The target is a polymorphic toxin type 27 domain-containing protein from Streptomyces.

Target sequence: MLAGDTPVLVHNSGGCPTDVALGTRKHGLRDFADGKGYTHYLDSDIWEAQVRAAAHNPNVRLHVRLDGFSGSNPSEQFASAYKNGSGGNWFATEREMYHVGKAVRVGDRSWDSITFYRGGAEVKVPMPGFLSGG

Starting minibinder sequence: QSNLTPRQYEVMGEFMAEQLKAGRITRALVEFEERRLGMTRAQFEDFMRRFFERNGLPKDAERFLRRVRAL

Predicted starting complex, target first:
């Protein structure tokens, strides 16, 4: 057991992750996260609580894969998911985007602290105007 | 213990209220939040009771505590 330097947290079930990946199972989130060493919650029965906690914690680097989201561009992909996730009828990834957007709206997270991806590459996503709460 | 801002505590309280309404208060959920917040069960119960009471929902406070204590 390495003492005092533990970059791998495989035994810390309650620890705060440093990098969290969000996105859809069907469009490669697991392989993306595993390849980067990012935490994912695909196998968690409390995924929503974990996603909410990560989204509202600015010390967590948040990585959002937009692959498979509805919308003609990345900003519309996020906005559509956020809108649906705020309602009463949502897919899990839409609920994830709701928690991400809410964290931005209430000021817990800056928009530019979120890294967005499509096809494995980072993409710039303009902040939707409705998230400007300030 | 916890270094959350007052807003972050309110967001957590609102989330737990949603889970109560949806019937999704489970042992795993409560333990996750306690660990994340650095709270004992008693501290978590007290925080949630005061959250509900401050928001004018004393019946929900009673319902929440009964659910948690039955876990």
């Amino acid at each position: 057991m390495l003492a005092g330097d533990t970059p791998v947290l495989v035994h810390n079930s309650g620890g705060c992750p440093t990098d969290v990946a969000l996105g859809t199972r069907k469009h490669g989130l697991r392989d993306f996260a595993d390849g980067k060493g990012y935490t994912h919650y695909l196998d968690s029965d409390i995924w929503e609580a974990q996603v909410r906690a990560a989204a509202h914690n600015p010390n967590v680097r948040l990585h959002v894969r937009l692959d498979g989201f509805s919308g003609s561009n990345p900003s519309e992909q996020f906005a559509s998911a956020y809108k649906n996730g705020s309602g009463g009828n949502w897919f899990a990834t839409e609920r994830e985007m709701y928690h991400v957007g809410k964290a931005v709206r209430v000021g817990d997270r800056s928009w530019d602290s979120i890294t967005f991806y499509r096809g494995g590459a980072e993409v710039k996503v303009p902040m939707p105007g409705f998230l400007s709460g300030g | 213990q916890s270094n959350l801002t007052p807003r972050q505590y309110e967001v957590m309280g609102e989330f737990m209220a949603e889970q109560l309404k949806a019937g999704r208060i489970t042992r795993a959920l409560v333990e996750f939040e306690e660990r994340r917040l650095g709270m004992t069960r008693a501290q978590f119960e007290d925080f949630m009771r005061r959250f509900f009471e401050r928001n004018g929902l004393p019946k929900d406070a009673e319902r929440f505590l009964r659910r948690v204590r039955a876990l």

All structures and binding effects described here are computed rather than measured.

## Variant 1: position 7

The variant with R to E at position 7 is one to drop, as it is predicted to bind worse than the starting design. In the binder's first helix, R7 rests against target V106, hydrogen-bonds to its backbone and forms a salt bridge with target D108. With glutamate, no reliable binding arrangement emerges. A negative charge facing the negative D108 is a plausible cause.

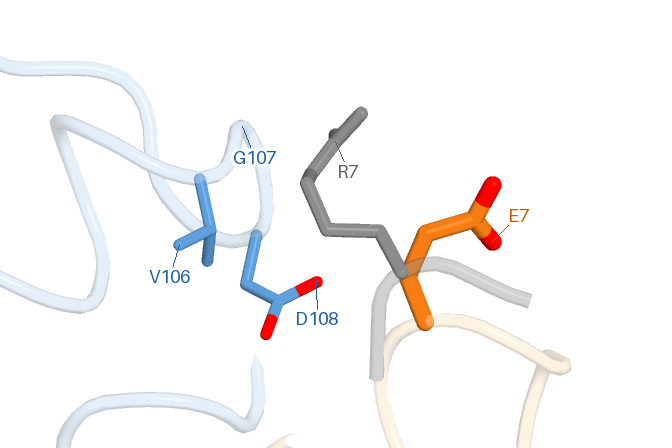
R to E at position 7, with the old side chain in gray, the new one in orange and target V106, G107 and D108 in blue. Throughout, dashed lines are the polar contacts of just the one model drawn; a bond that most other predictions lack is treated as absent in the text.

## Variant 2: position 13

Between the starting design and the variant with G to A at position 13, the better predicted binder is the starting design, by far. G13, in the binder's first helix, has no stable contact with the target, yet adding a methyl group leaves the binder's placement uncertain. The contacts do not explain this loss.

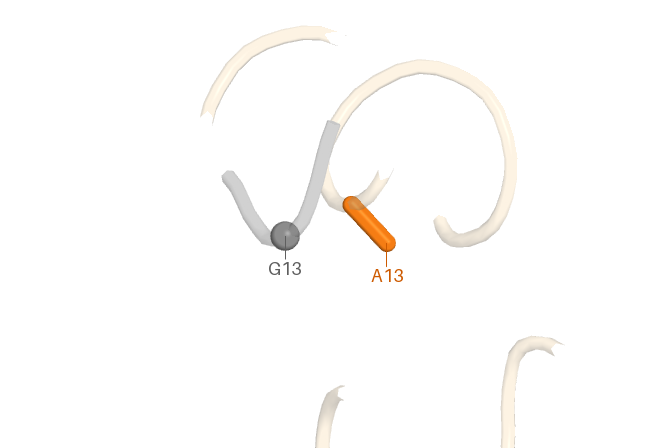
G to A at position 13, overlaid on the earlier design's pose, with no target residue near enough to draw.

## Variant 3: position 18

With E to L at position 18, predicted binding is much worse. E18, in the binder's first helix, forms a salt bridge with target R95, and the leucine variant has no dependable modelled complex. Leucine is uncharged and cannot replace that pairing, which may account for the loss.

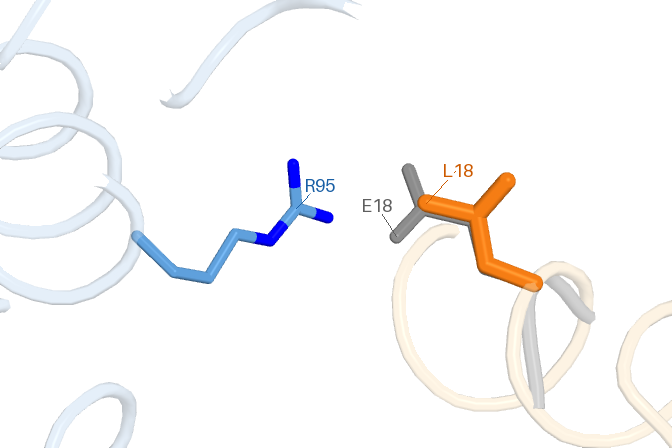
E to L at position 18, overlaid on the earlier design's pose beside target R95.

## Variant 4: position 15

Applied to this binder, F to I at position 15 is predicted to be highly detrimental. F15 extends from the first helix to lie against target E48, A49, R52 and H99. With isoleucine, the binder cannot be placed reliably. A shorter, branched side chain probably cannot cover this patch as a flat aromatic ring does.

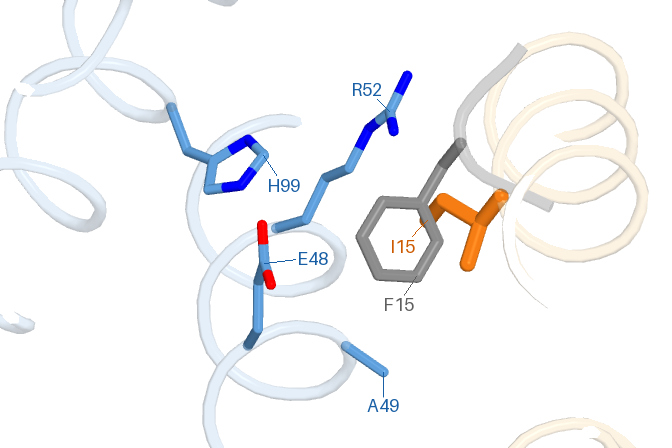
F to I at position 15, with target E48, A49, R52 and H99.

## Variant 5: position 14

E to Y at position 14 seems to diminish predicted affinity. E14, in the binder's first helix, forms a salt bridge with target K102, whereas tyrosine finds no lasting partner on the target. The edit appears to give up a charge pair without gaining any packing from the ring.

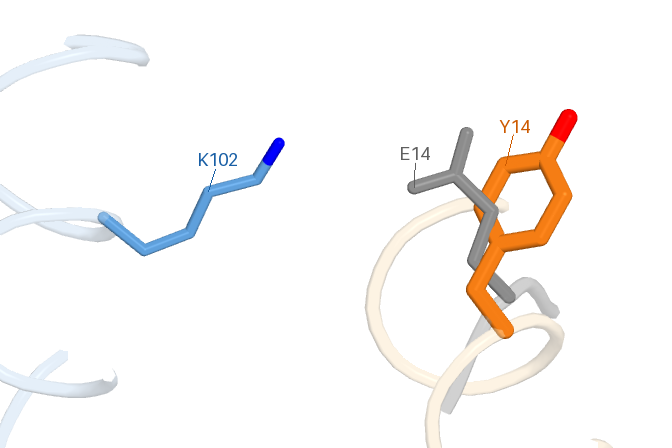
E to Y at position 14, with target K102.

## Variant 6: positions 15, 16 and 29

Together, F to W at position 15, M to F at position 16 and L to A at position 29 are unfavorable for predicted binding. Beforehand, binder F15 covers target E48, A49, R52 and H99, while binder M16 has no consistent target contact. L29, in the binder's second helix, only grazes target I46 and A49. The variant's bound position is uncertain, and this comparison alone cannot assign the loss to any one edit.

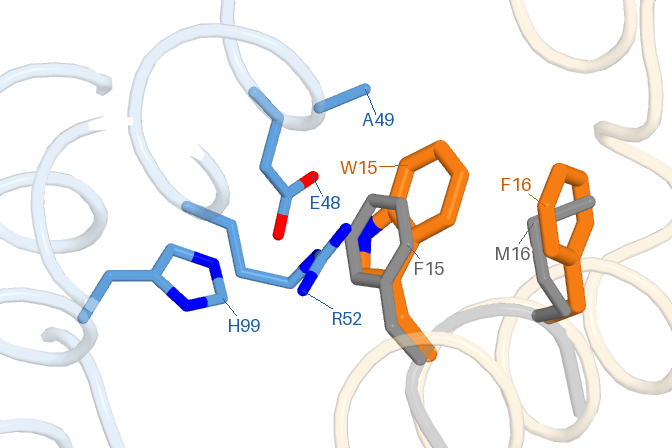
F to W at position 15 and M to F at position 16, overlaid on the earlier design's pose with target E48, A49, R52 and H99.

## Variant 7: position 15

The variant with only F to W at position 15 is a keeper: it is predicted to bind better and becomes the best design so far. Tryptophan meets the same target residues as phenylalanine: E48, A49, R52 and H99. Elsewhere, binder Q8 loses its hydrogen bond to the backbone of target H56, binder V11 no longer rests on H56, and binder E33 loses its salt bridge with target R52.

The larger ring may cover the patch more fully in this setting, but the contacts do not clearly explain the gain. Since tryptophan helps alone, the loss in variant 6 points to the edit at position 16, at 29, or both.

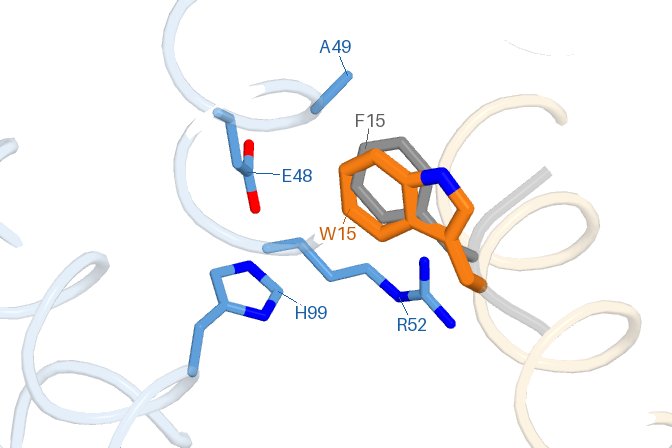
F to W at position 15, with target E48, A49, R52 and H99.

## Variant 8: positions 18, 32 and 36

This variant combines E to P at position 18, F to I at position 32 and R to E at position 36. Of the two designs, the best so far is by far the better predicted binder. Before the edits, binder E18 pairs with target R95. In the binder's second helix, F32 lies across target I46, A49, Q50 and A53, and R36 rests on target A53, close to the like-charged R52.

No trustworthy complex results. Proline removes a charge and tends to disrupt helices, and isoleucine removes a ring, but the edits' effects cannot be separated.

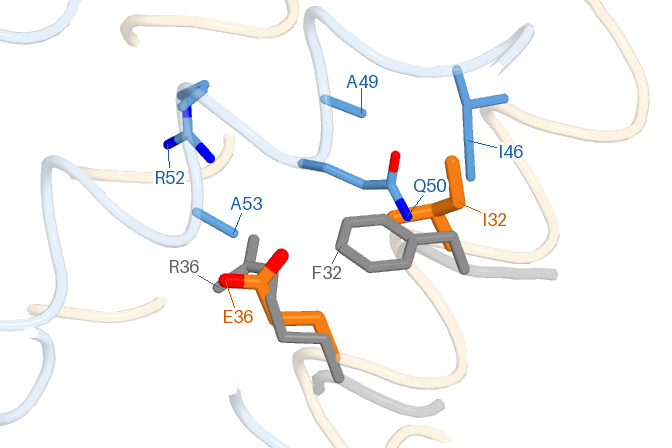
F to I at position 32 and R to E at position 36, overlaid on the earlier design's pose with target I46, A49, Q50, R52 and A53.

## Variant 9: positions 8, 24 and 32

With Q to N at position 8, R to N at position 24 and F to L at position 32, predicted binding is far worse. In the best design so far, binder Q8 brushes target D108, binder R24 reaches from a loop to form a salt bridge with target E48, and binder F32 covers the patch around target A49. The variant has no well-defined placement. Losing the charge, losing the ring or shortening the glutamine could each contribute.

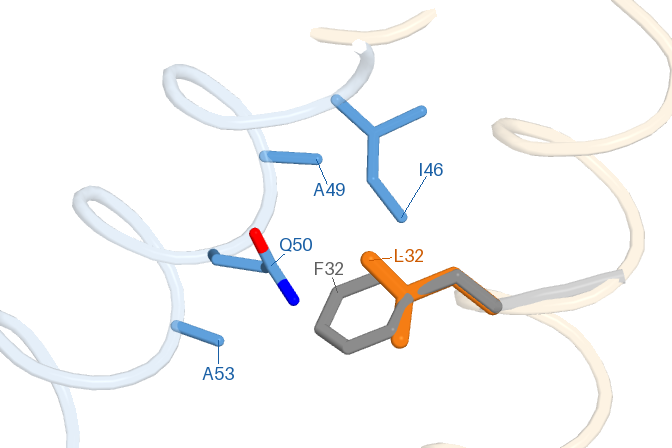
F to L at position 32, overlaid on the earlier design's pose with target I46, A49, Q50 and A53.

## Variant 10: position 19

Applied to this binder, Q to Y at position 19 is predicted to be strongly detrimental. Q19, in the binder's first helix, makes only glancing contact with target E48, and with tyrosine the modelled complex becomes unreliable. A bulky ring may not fit here, though so light a contact explains little.

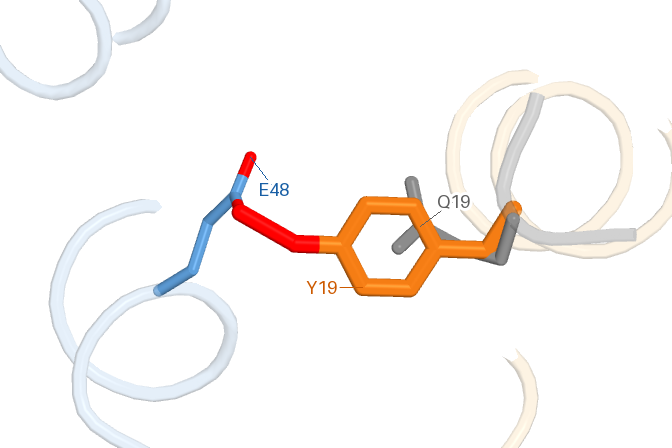
Q to Y at position 19, with target E48.

## Variant 11: positions 7, 32 and 36

R to V at position 7, F to Q at position 32 and R to Y at position 36 together seem to diminish predicted affinity greatly. Beforehand, binder R7 hydrogen-bonds to the backbone of target V106, and binder F32 and R36 both lean on target A53. Afterward, the binder's position is unresolved. Valine has no side-chain hydrogen-bond donor and glutamine offers little nonpolar surface, but no single edit can be blamed.

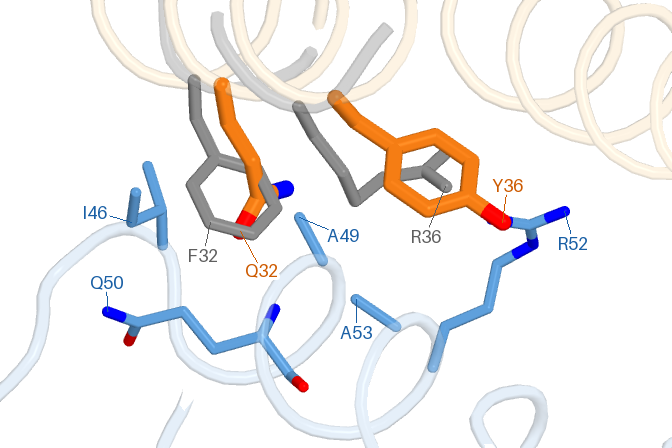
F to Q at position 32 and R to Y at position 36, overlaid on the earlier design's pose with target I46, A49, Q50, R52 and A53.

## Variant 12: position 15

W to D at position 15 is very unfavorable for predicted binding. Binder W15 spans target E48, A49, R52 and H99, while the aspartate variant yields no credible complex. As with isoleucine, the missing aromatic surface is a likely cause, and a negative charge near target E48 may add to the cost.

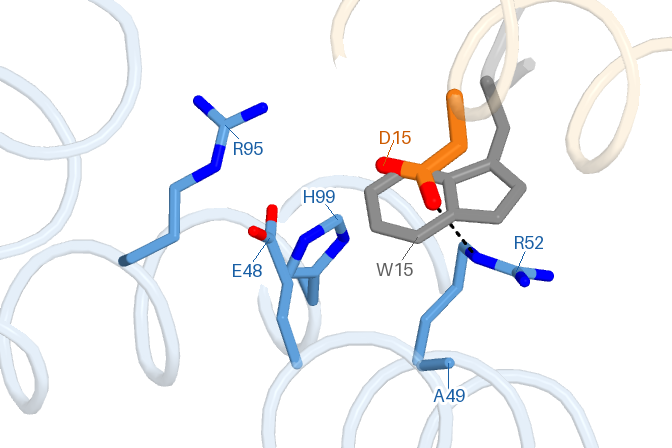
W to D at position 15, with target E48, A49, R52, R95 and H99.

## Variant 13: positions 12, 33 and 36

The variant with M to I at position 12, E to Q at position 33 and R to E at position 36 is one to keep, with better predicted binding. It becomes the best design so far, still carrying W15.

All three positions face target R52. In the binder's first helix, I12 only skims it, as methionine did. In the second helix, Q33 hydrogen-bonds to R52, where glutamate had only faint contact. E36 forms a salt bridge with R52, replacing an arginine that rested on target A53 and brought a like charge close. The binder also shifts: its R7 gains packing and a backbone hydrogen bond with target G107, and its Q8 regains the bond to target H56.

Turning repulsion into attraction is a reasonable explanation, but the credit belongs to the set. The same edit at position 36 was part of the large loss in variant 8.

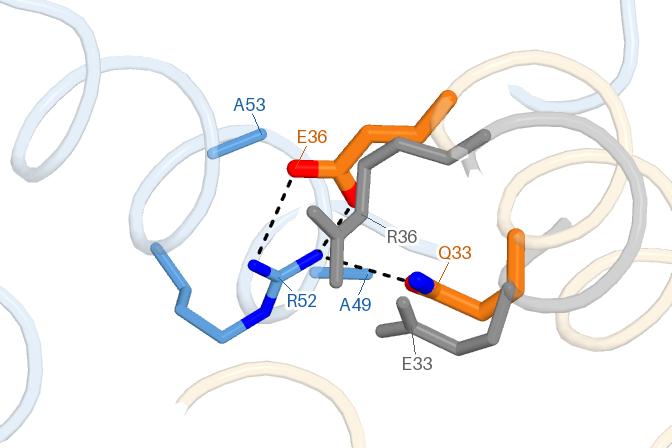
R to E at position 36 and E to Q at position 33, with target A49, R52 and A53.

## Variant 14: position 7

Between the best design so far and the variant with R to K at position 7, the former is predicted to bind far better. Lysine keeps the packing and backbone hydrogen bond at target V106, but loses those at G107 and the salt bridge with D108. Positive charge alone appears insufficient. Arginine's broad guanidinium group can probably engage more of this target loop than lysine's single amino group.

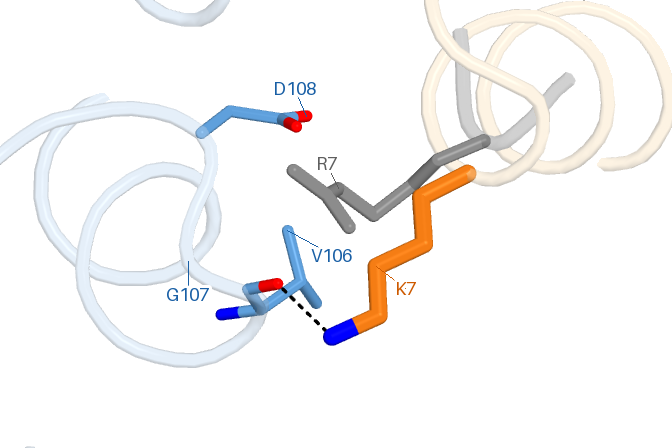
R to K at position 7, with target V106, G107 and D108.

## Variant 15: position 32

With F to Y at position 32, predicted binding is worse. Tyrosine still lies against target I46, A49 and Q50 but loses A53, and binder R7 loses its hold on target G107. The added hydroxyl may seat the ring differently on this largely nonpolar patch, with effects that reach the binder's other helix.

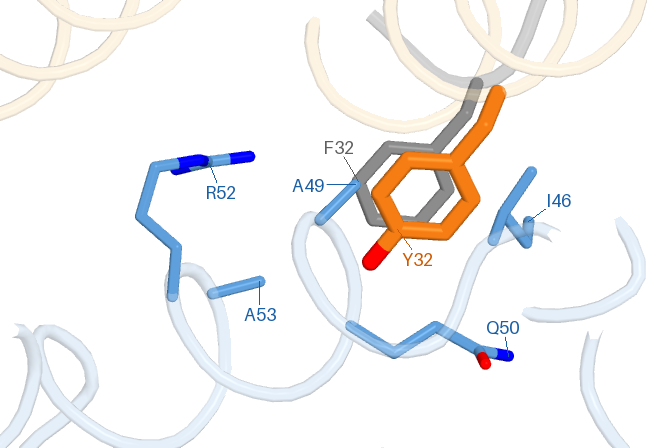
F to Y at position 32, with target I46, A49, Q50, R52 and A53.

## Variant 16: position 15

Applied to this binder, W to F at position 15 is predicted to be highly beneficial, and the variant becomes the best design so far. Both rings contact target E48, A49, R52 and H99, but binder V11 now also settles against R52.

This reverses the preference seen in variant 7. The edits at positions 12, 33 and 36 have since shifted the binder, and the smaller ring may suit that arrangement better. An edit's value depends on its surroundings, so earlier choices deserve retesting.

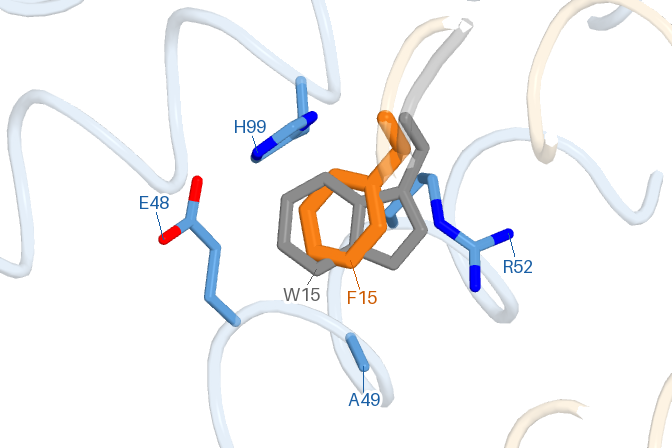
W to F at position 15, with target E48, A49, R52 and H99.

## Variant 17: positions 7, 19 and 36

R to N at position 7, Q to E at position 19 and E to M at position 36 together seem to cut predicted affinity sharply. Beforehand, binder R7 engages target V106, G107 and D108, binder Q19 just reaches target E48, and binder E36 pairs with target R52. The variant cannot be positioned with any certainty. It removes charges used in salt bridges and may put an acid beside E48, any of which could contribute.

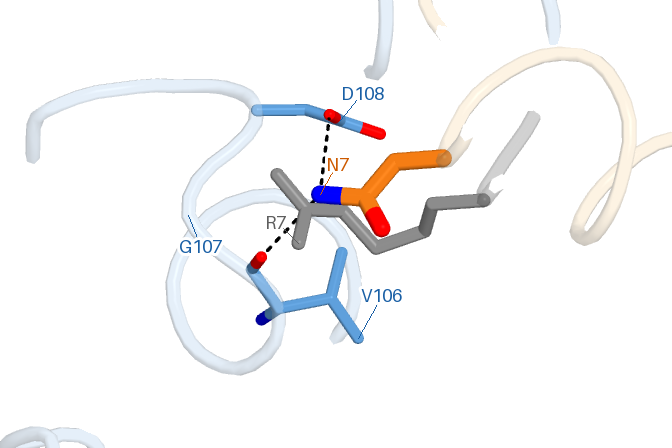
R to N at position 7, with target V106, G107 and D108.

## What the predictions favor

The best design overall is variant 16, with a confidently modelled interface and far better predicted binding than the start. It carries M to I at position 12, E to Q at position 33 and R to E at position 36, with position 15 back to phenylalanine.

Final sequence: QSNLTPRQYEVIGEFMAEQLKAGRITRALVEFQERELGMTRAQFEDFMRRFFERNGLPKDAERFLRRVRAL

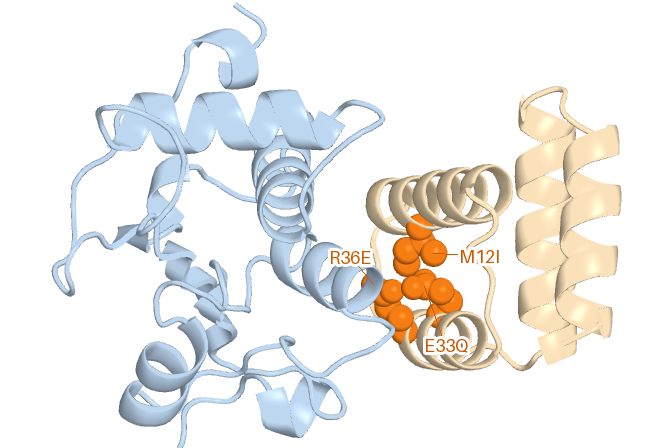
The whole final complex, with the target in pale blue, the binder in pale orange and side chains that differ from the start as orange spheres.

The predictions favor aromatic rings at binder positions 15 and 32, against the target helix bearing A49. Phenylalanine is preferred at both in the final setting, although tryptophan is preferred at 15 in the starting one. At binder position 7 they favor arginine, which engages the target loop from V106 to D108.

They also favor complementary charges: binder E14 with target K102, binder E18 with target R95 and, though never tested alone, binder R24 with target E48. Around target R52, they favor a neutral hydrogen-bonding side chain at 33 and an acid at 36, supported only as a set with isoleucine at 12. Binder Q8 and V11 add a hydrogen bond and packing at target H56.

The predictions argue against replacing binder R7, even with lysine, removing the acids at 14 or 18, putting isoleucine or aspartate at 15, and adding a hydroxyl to the ring at 32. They also disfavor alanine at 13 and tyrosine at 19, so a position with little target contact is not necessarily free to take a larger side chain.